# Substitutions in a minibinder against a TetR/AcrR family C-terminal domain

One arginine stood out in the target site: it projected from a helix beside a hydrophobic surface and formed salt bridges with three glutamates of the starting 90-residue minibinder. The target was the TetR/AcrR family transcriptional regulator C-terminal domain-containing protein of *Candidatus* Protofrankia californiensis.

Target sequence: SGRFPDLFQTMWASGGKEVIEALAGRMARLAHAGHLEITDPAVAAAQFVGLVLGDLPLMTVFAPDAVTPAYRDGIAGAGVDTFLRAFGRRPPK

Starting binder: NESKKSFLYFMLYQIFNLIEEYKKVVEKLEEEEDDEGGNEYDVVKILILKENAEVVLESMEKNVKKLDGDEDEELREAFERAIENFKDLA

Modelled complex:
């Protein structure tokens, strides 16, 4: 079924906004400590969550058999690395 | 209620991803401890992963306490297992 809009609304209404806001505060502290370069911590936090999740919300609904542990690890690892290339003070070589 | 269960499953997936990445980075650093040079990239990666896992775990702990029915047992046990796994790493 086309349940994706309901899932997103459920996530946001049930506490997803609070998670993003708490994460933004921690990202701001990491930026203040010199580890990250962030213009807008709330945007950076939302982008981190999106990068770490990748296509998992859609794949879980439409192709759950393809969502293996290795697939999830690959998405999360690539997401963190991409985040650090964009927001890290000292990007990886 | 189903909206709460959907949120908790979503959070469970996110925390498992973060725990697995945290384990991989910690294992890498332990293997390289003899190399003298700090890997600043991996240190920052650990800090980000730890901060994010803590935020998600705090949210999961709040929400799992609202699960007290027998039909919620599988979800509750999965969250409690994820919480314990991360605390053992920290």
């Amino acid at each position: 079924s086309g349940r994706f809009p309901d899932l997103f609304q459920t996530m946001w209404a049930s506490g997803g906004k609070e998670v993003i806001e708490a994460l933004a505060g921690r990202m701001a502290r990491l930026a203040h400590a010199g580890h990250l370069e962030i213009t807008d911590p709330a945007v950076a936090a939302a982008q981190f969550v999106g990068l770490v999740l990748g296509d998992l919300p859609l794949m879980t609904v439409f192709a759950p058999d393809a969502v293996t542990p290795a697939y999830r690890d690959g998405i999360a690892g690539a997401g963190v690395d991409t985040f650090l290339r964009a927001f890290g003070r000292r990007p990886p070589k | 209620n189903e909206s709460k269960k959907s949120f908790l499953y979503f959070m469970l997936y996110q925390i498992f991803n973060l725990i697995e990445e945290y384990k991989k980075v910690v294992e890498k650093l332990e293997e390289e401890e003899d190399d003298e040079g700090g890997n600043e990239y991996d240190v920052v990666k650990i800090l980000i992963l730890k901060e994010n896992a803590e935020v998600v775990l705090e949210s999961m702990e709040k929400n799992v306490k609202k699960l007290d029915g027998d039909e919620d047992e599988e979800l509750r046990e999965a969250f409690e297992r994820a919480i314990e796994n991360f605390k053992d790493l920290a």

That arginine, target R26, faced binder helix 2, while helix 1 lay against target M11, L53 and R72. Each mutant was made from, and compared with, the working design, the best obtained up to that point. All structures and effects described here are model predictions, untested by experiment.

## V55->W

The predicted effect of V55->W in helix 2 was negative, and valine was retained. It had rested against target V19, A22 and R26, whereas the mutant could not be placed reliably on the target. Tryptophan was probably too bulky for this space.

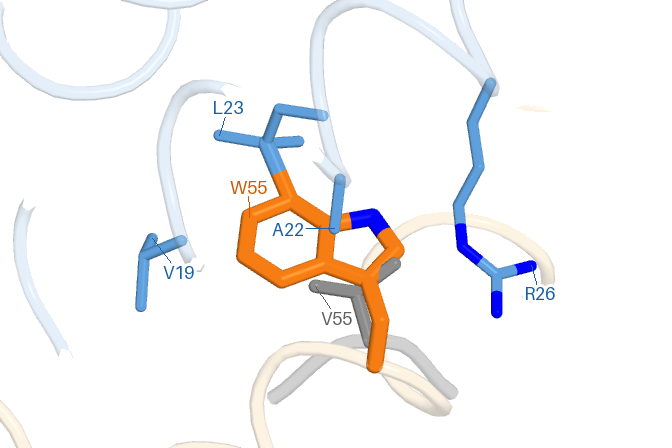
V55->W near target V19, A22, L23 and R26, with the old side chain gray, the new one orange and target residues blue. Here and below, any dashes link polar atoms that lie close in one sampled model; some don't hold up in repeat predictions, and the text doesn't count them.

## S6->F and L47->K

Together, S6->F and L47->K raised predicted affinity and entered the working design. In helix 1, phenylalanine packed against target L7, which serine had only grazed; in helix 2, lysine kept leucine's contacts with target L30 and H35. Binder K24 also reached target D73. Neither substitution could be credited alone.

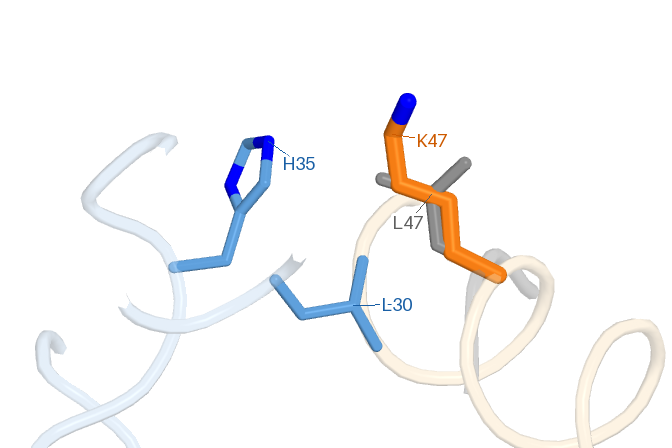
L47->K beside target L30 and H35.

## L18->F

L18->F was predicted to be neutral and was not adopted. This helix 1 side chain moved from target F48 to V52, apparently trading one hydrophobic contact for a comparable one.

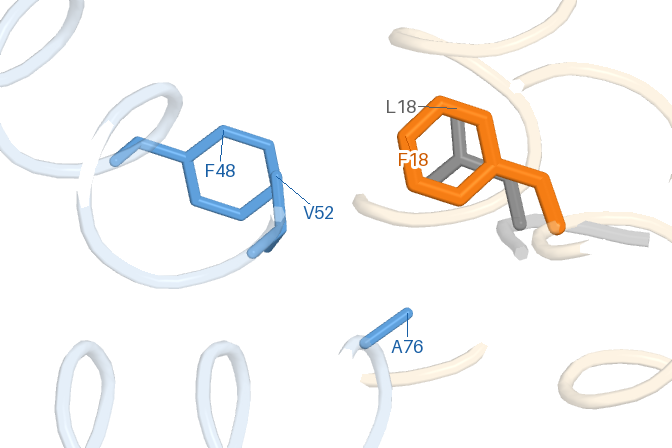
L18->F among target F48, V52 and A76.

## K4->I

Predicted affinity was essentially unchanged by K4->I, so lysine stayed. Both side chains merely brushed target S14 from the start of helix 1, which presumably left isoleucine little to bury.

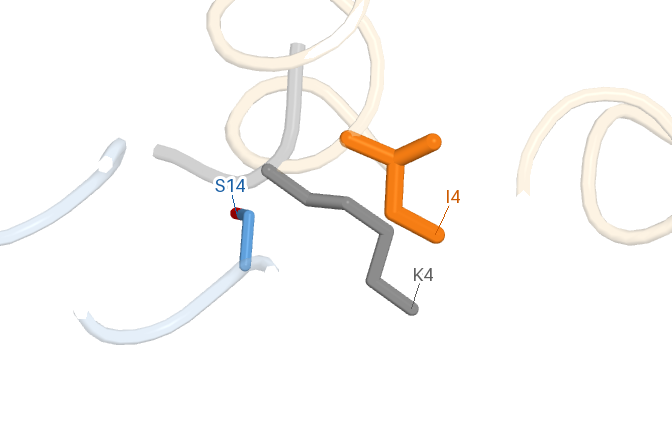
K4->I near target S14.

## S59->D

By the model, the S59->D mutant was far less likely to bind, and it was discarded. The helix 2 serine had lain just within reach of target V19; with aspartate, no dependable binding arrangement emerged. A carboxylate may be poorly tolerated near the target's nonpolar V19 and acidic E18.

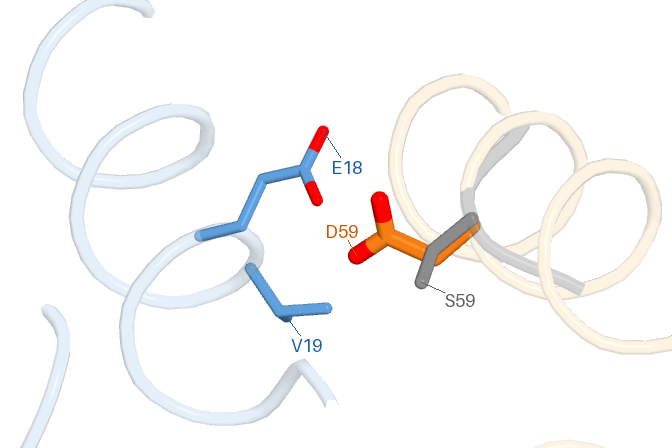
S59->D laid onto the earlier design's pose, with target E18 and V19.

## Q14->F

Q14->F was predicted to be beneficial and was carried forward. Glutamine had contacted target V52 and L53 from helix 1, and phenylalanine added F48 and V49. An aromatic ring plausibly suited this nonpolar patch better than an amide, which is costly to bury without hydrogen-bond partners. Binder E51 meanwhile lost its salt bridge to target R26.

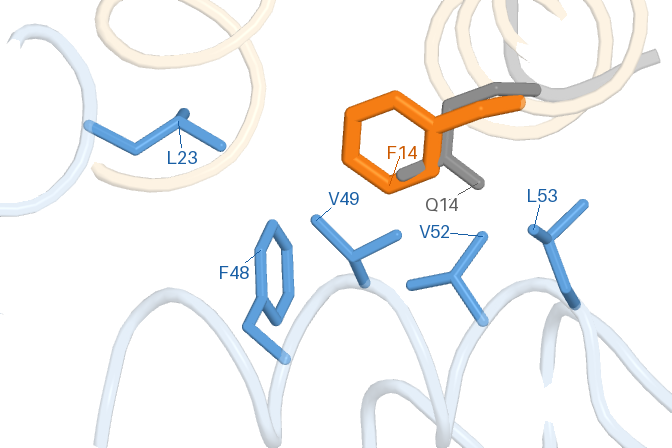
Q14->F with target L23, F48, V49, V52 and L53.

## E21->S

Predicted affinity was much lower with E21->S, and glutamate was kept. It had only skimmed target A76, G77 and V80 from helix 1, yet the mutant had no trustworthy placement. Such light contacts did not explain so large a loss.

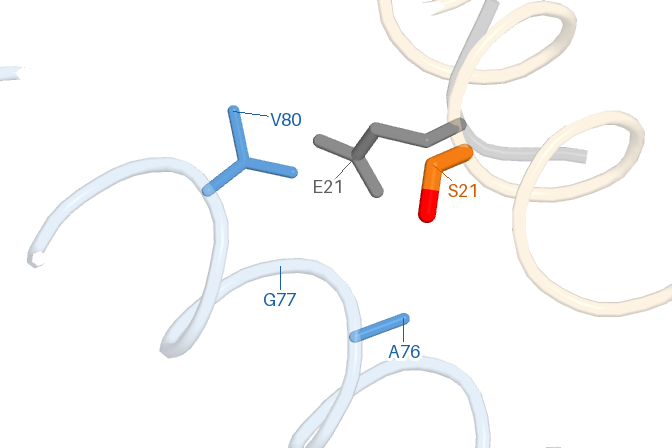
E21->S opposite target A76, G77 and V80.

## Y41->I and E51->D

The combined predicted effect of Y41->I and E51->D, both in helix 2, was neutral, and neither was kept. Isoleucine lost tyrosine's hydrogen bond to target D81, its contact with P92 and most of that with L84. Aspartate formed a salt bridge with target R26, whereas glutamate had paired with R29. Gains and losses may have cancelled.

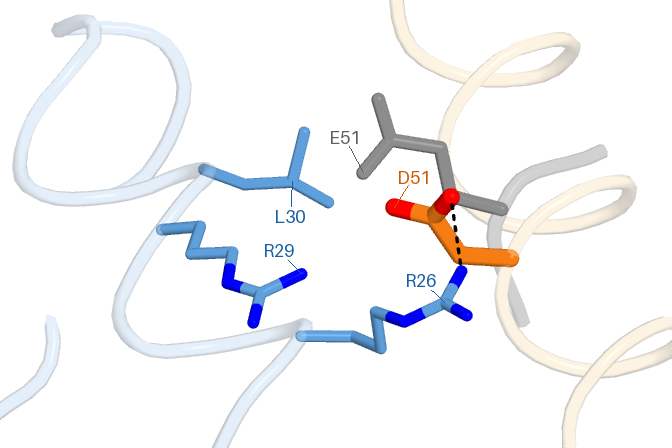
E51->D beside target R26, R29 and L30.

## I48->L

I48->L made binding more likely, by the model, and this mutant became the working design. Isoleucine had touched target L30, L36 and L84 from helix 2. Leucine gave up L36 but added M27, F48 and F83. Because the two side chains are isomers, the gain probably reflected shape, with branching farther from the backbone fitting this hydrophobic pocket better.

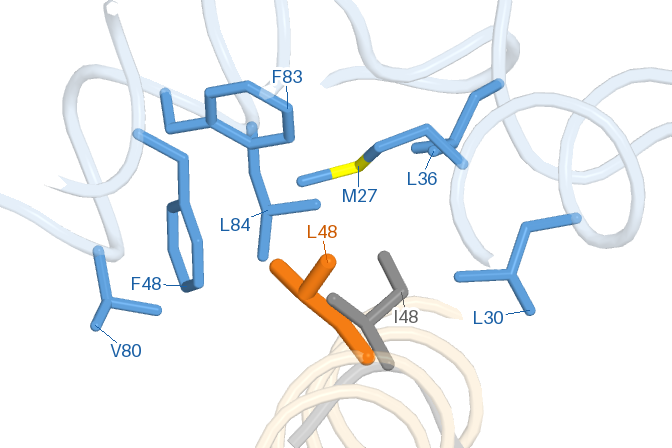
I48->L among target M27, L30, L36, F48, V80, F83 and L84.

## N63->Q

N63->Q had no appreciable predicted effect and was set aside. Asparagine had grazed target S14 from helix 2, and the longer amide also approached G15 and E18 without engaging any of them firmly.

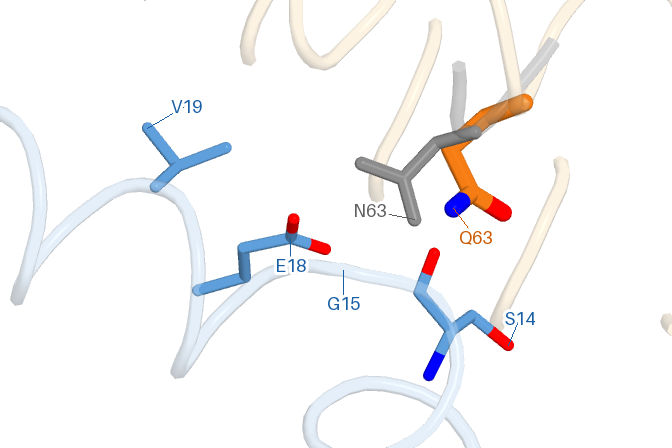
N63->Q near target S14, G15, E18 and V19.

## F14->R

F14->R was predicted to be strongly deleterious, so phenylalanine remained. Of the ring's contacts with target F48, V49, V52 and L53, arginine preserved only L53, and neighbouring binder Y13 lost its hold on target L53 and T60. The order of phenylalanine, then glutamine, then arginine suggested a site that rewards nonpolar bulk and penalizes buried charge.

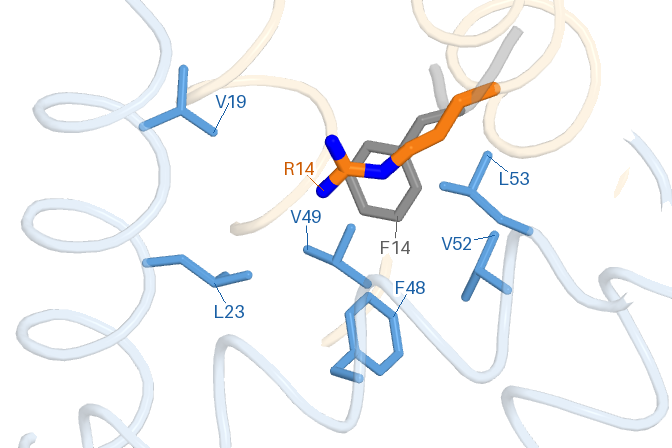
F14->R with target V19, L23, F48, V49, V52 and L53.

## A90->I

Predicted affinity was higher with A90->I, which joined the working design. Neither side chain at this C-terminal loop position touched the target consistently, and elsewhere binder Y13 and V56 lost contact with target R72 and L23, respectively. The contacts left the improvement unexplained.

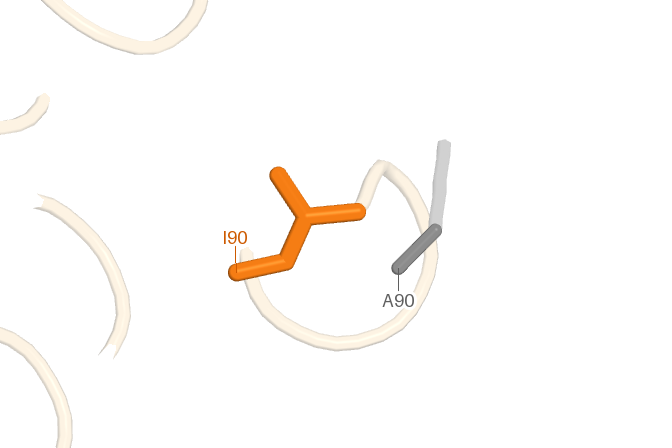
A90->I, with no target residue close enough to be drawn.

## E51->I

E51->I lowered predicted affinity and was rejected. Glutamate had made salt bridges with target R26 and R29 and a backbone hydrogen bond with R26; isoleucine instead lay against R26, M27 and L30. Binder L48 also lost target M27. The new packing apparently failed to repay these losses.

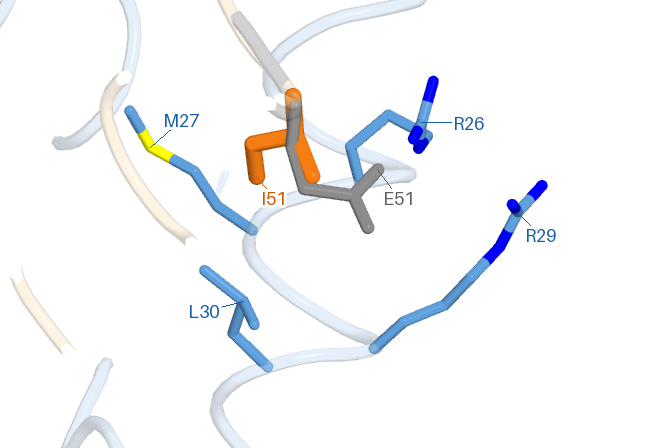
E51->I beside target R26, M27, R29 and L30.

## N17->L and N52->A

The predicted effect of N17->L with N52->A was positive, and both were carried forward. In helix 1, leucine gave up a hydrogen bond to the backbone of target V52, kept the packing with V52 and A76, and added L56 and R72. In helix 2, alanine retained target F48 but lost L23. Removing amides from a largely nonpolar interface may have helped, although the two contributions were not separated.

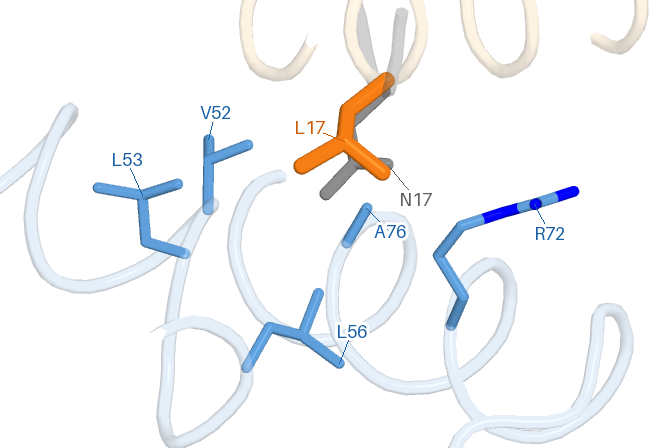
N17->L with target V52, L53, L56, R72 and A76.

## N63->Q in the updated background

Repeated on the new working design, N63->Q was again predicted to be neutral and was left out. Either amide scarcely reached target S14, consistent with a peripheral position.

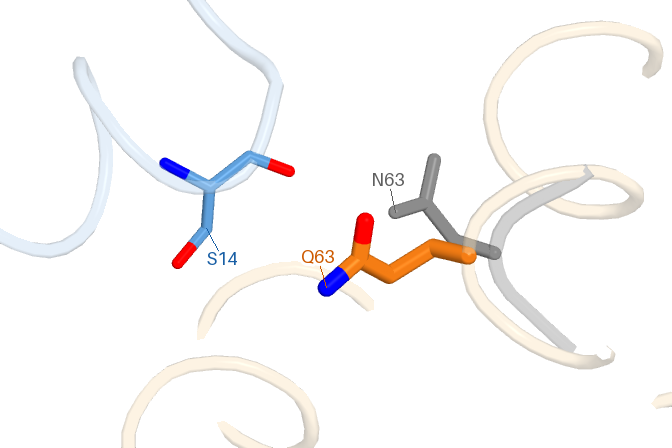
N63->Q near target S14.

## E21->Q and E51->D

The mutant combining E21->Q and E51->D was about as likely to bind, by the model, and was not adopted. Glutamine kept the contact with target G77, added A76 and hydrogen-bonded to D73. Aspartate preserved the salt bridge to target R26 but lost L30. Set against the serine mutant, this suggested that length mattered more than charge at binder position 21.

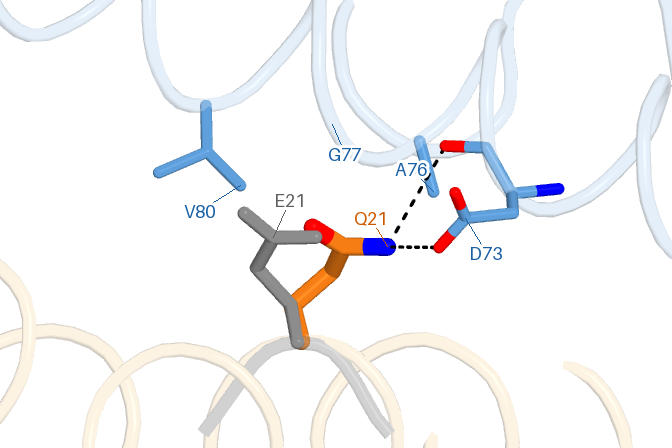
E21->Q opposite target D73, A76, G77 and V80.

## F6->V

F6->V left predicted affinity about level, and phenylalanine stayed. The ring had covered target L7 and M11, while valine reached only M11, so the L7 contact appeared dispensable in this background.

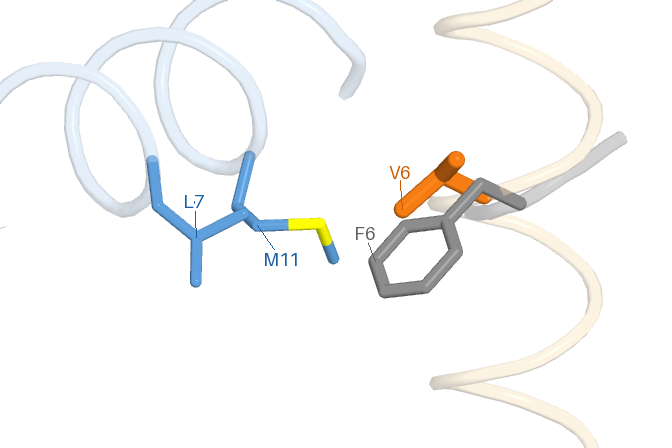
F6->V beside target L7 and M11.

## F6->M and E51->Y

As a pair, F6->M and E51->Y were predicted to be neutral and were not retained. Methionine loosened the contacts with target L7 and M11. Tyrosine kept glutamate's packing against target R26 and L30 without its salt bridge. That bridge thus seemed inessential, although new contacts, including a hydrogen bond from binder K47 to target H35, may have compensated.

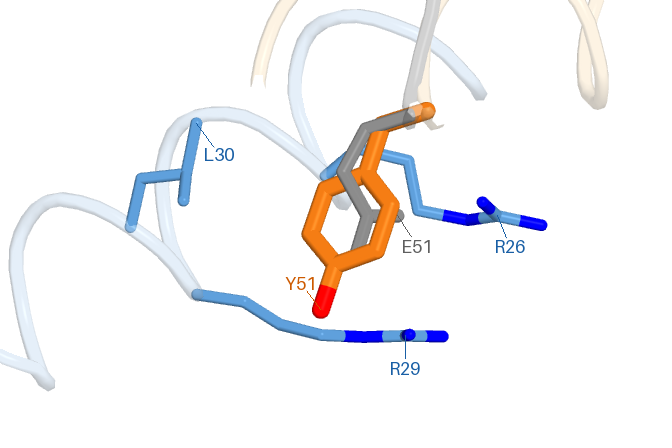
E51->Y beside target R26, R29 and L30.

## V44->T and K47->A

Little change in predicted affinity followed V44->T with K47->A, and the working design stood. Threonine, similar in shape to valine, kept the packing against target H35 and added a hydrogen bond to it, while alanine largely withdrew from that histidine. These helix 2 changes may have offset each other.

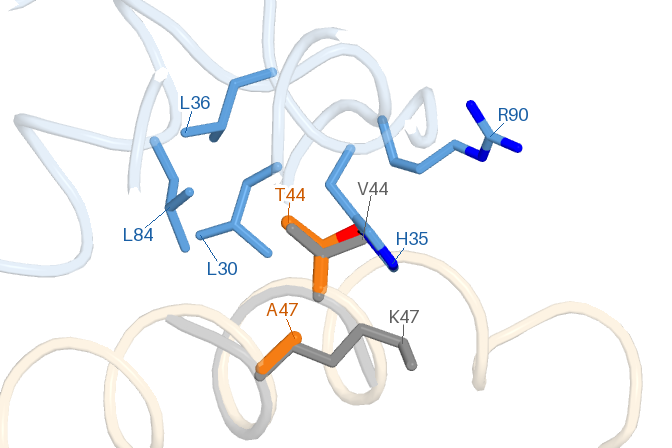
V44->T and K47->A with target L30, H35, L36, L84 and R90.

## The final design and the target's preferences

The best design combined S6->F, Q14->F, N17->L, L47->K, I48->L, N52->A and A90->I. By the model, it was far more likely to bind than the starting design, and its interface was predicted with confidence.

Final binder: NESKKFFLYFMLYFIFLLIEEYKKVVEKLEEEEDDEGGNEYDVVKIKLLKEAAEVVLESMEKNVKKLDGDEDEELREAFERAIENFKDLI

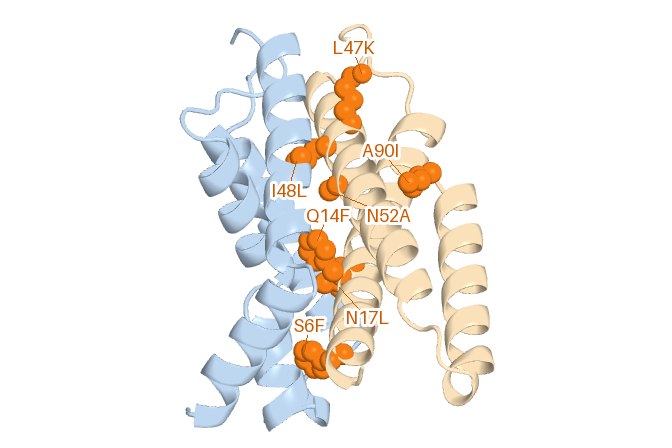
The final complex, with the target pale blue, the binder pale orange and side chains differing from the start as orange spheres.

The predictions favor two binder helices presenting a hydrophobic face to the surface around target F48. The clearest preferences are phenylalanine at binder position 14, against target V49, V52 and L53, and leucine at 48, among target M27, L30, F48, F83 and L84. Binder L17 with A52, and F6 with K47, are supported as pairs, although smaller side chains were tolerated at 6 and 47. Isoleucine at 90 is favored without an evident interface role.

Around this core, the modelled binder pairs E51, E54 and E58 with target R26, K45 with target D81, and K62 with target E18. Of these binder positions only 51 was varied: it accepted aspartate or tyrosine in double mutants, but isoleucine was disfavored. Binder position 21 appears to prefer a long polar side chain. The predictions argue against tryptophan at binder position 55 and, most strongly, against arginine at 14, serine at 21 and aspartate at 59.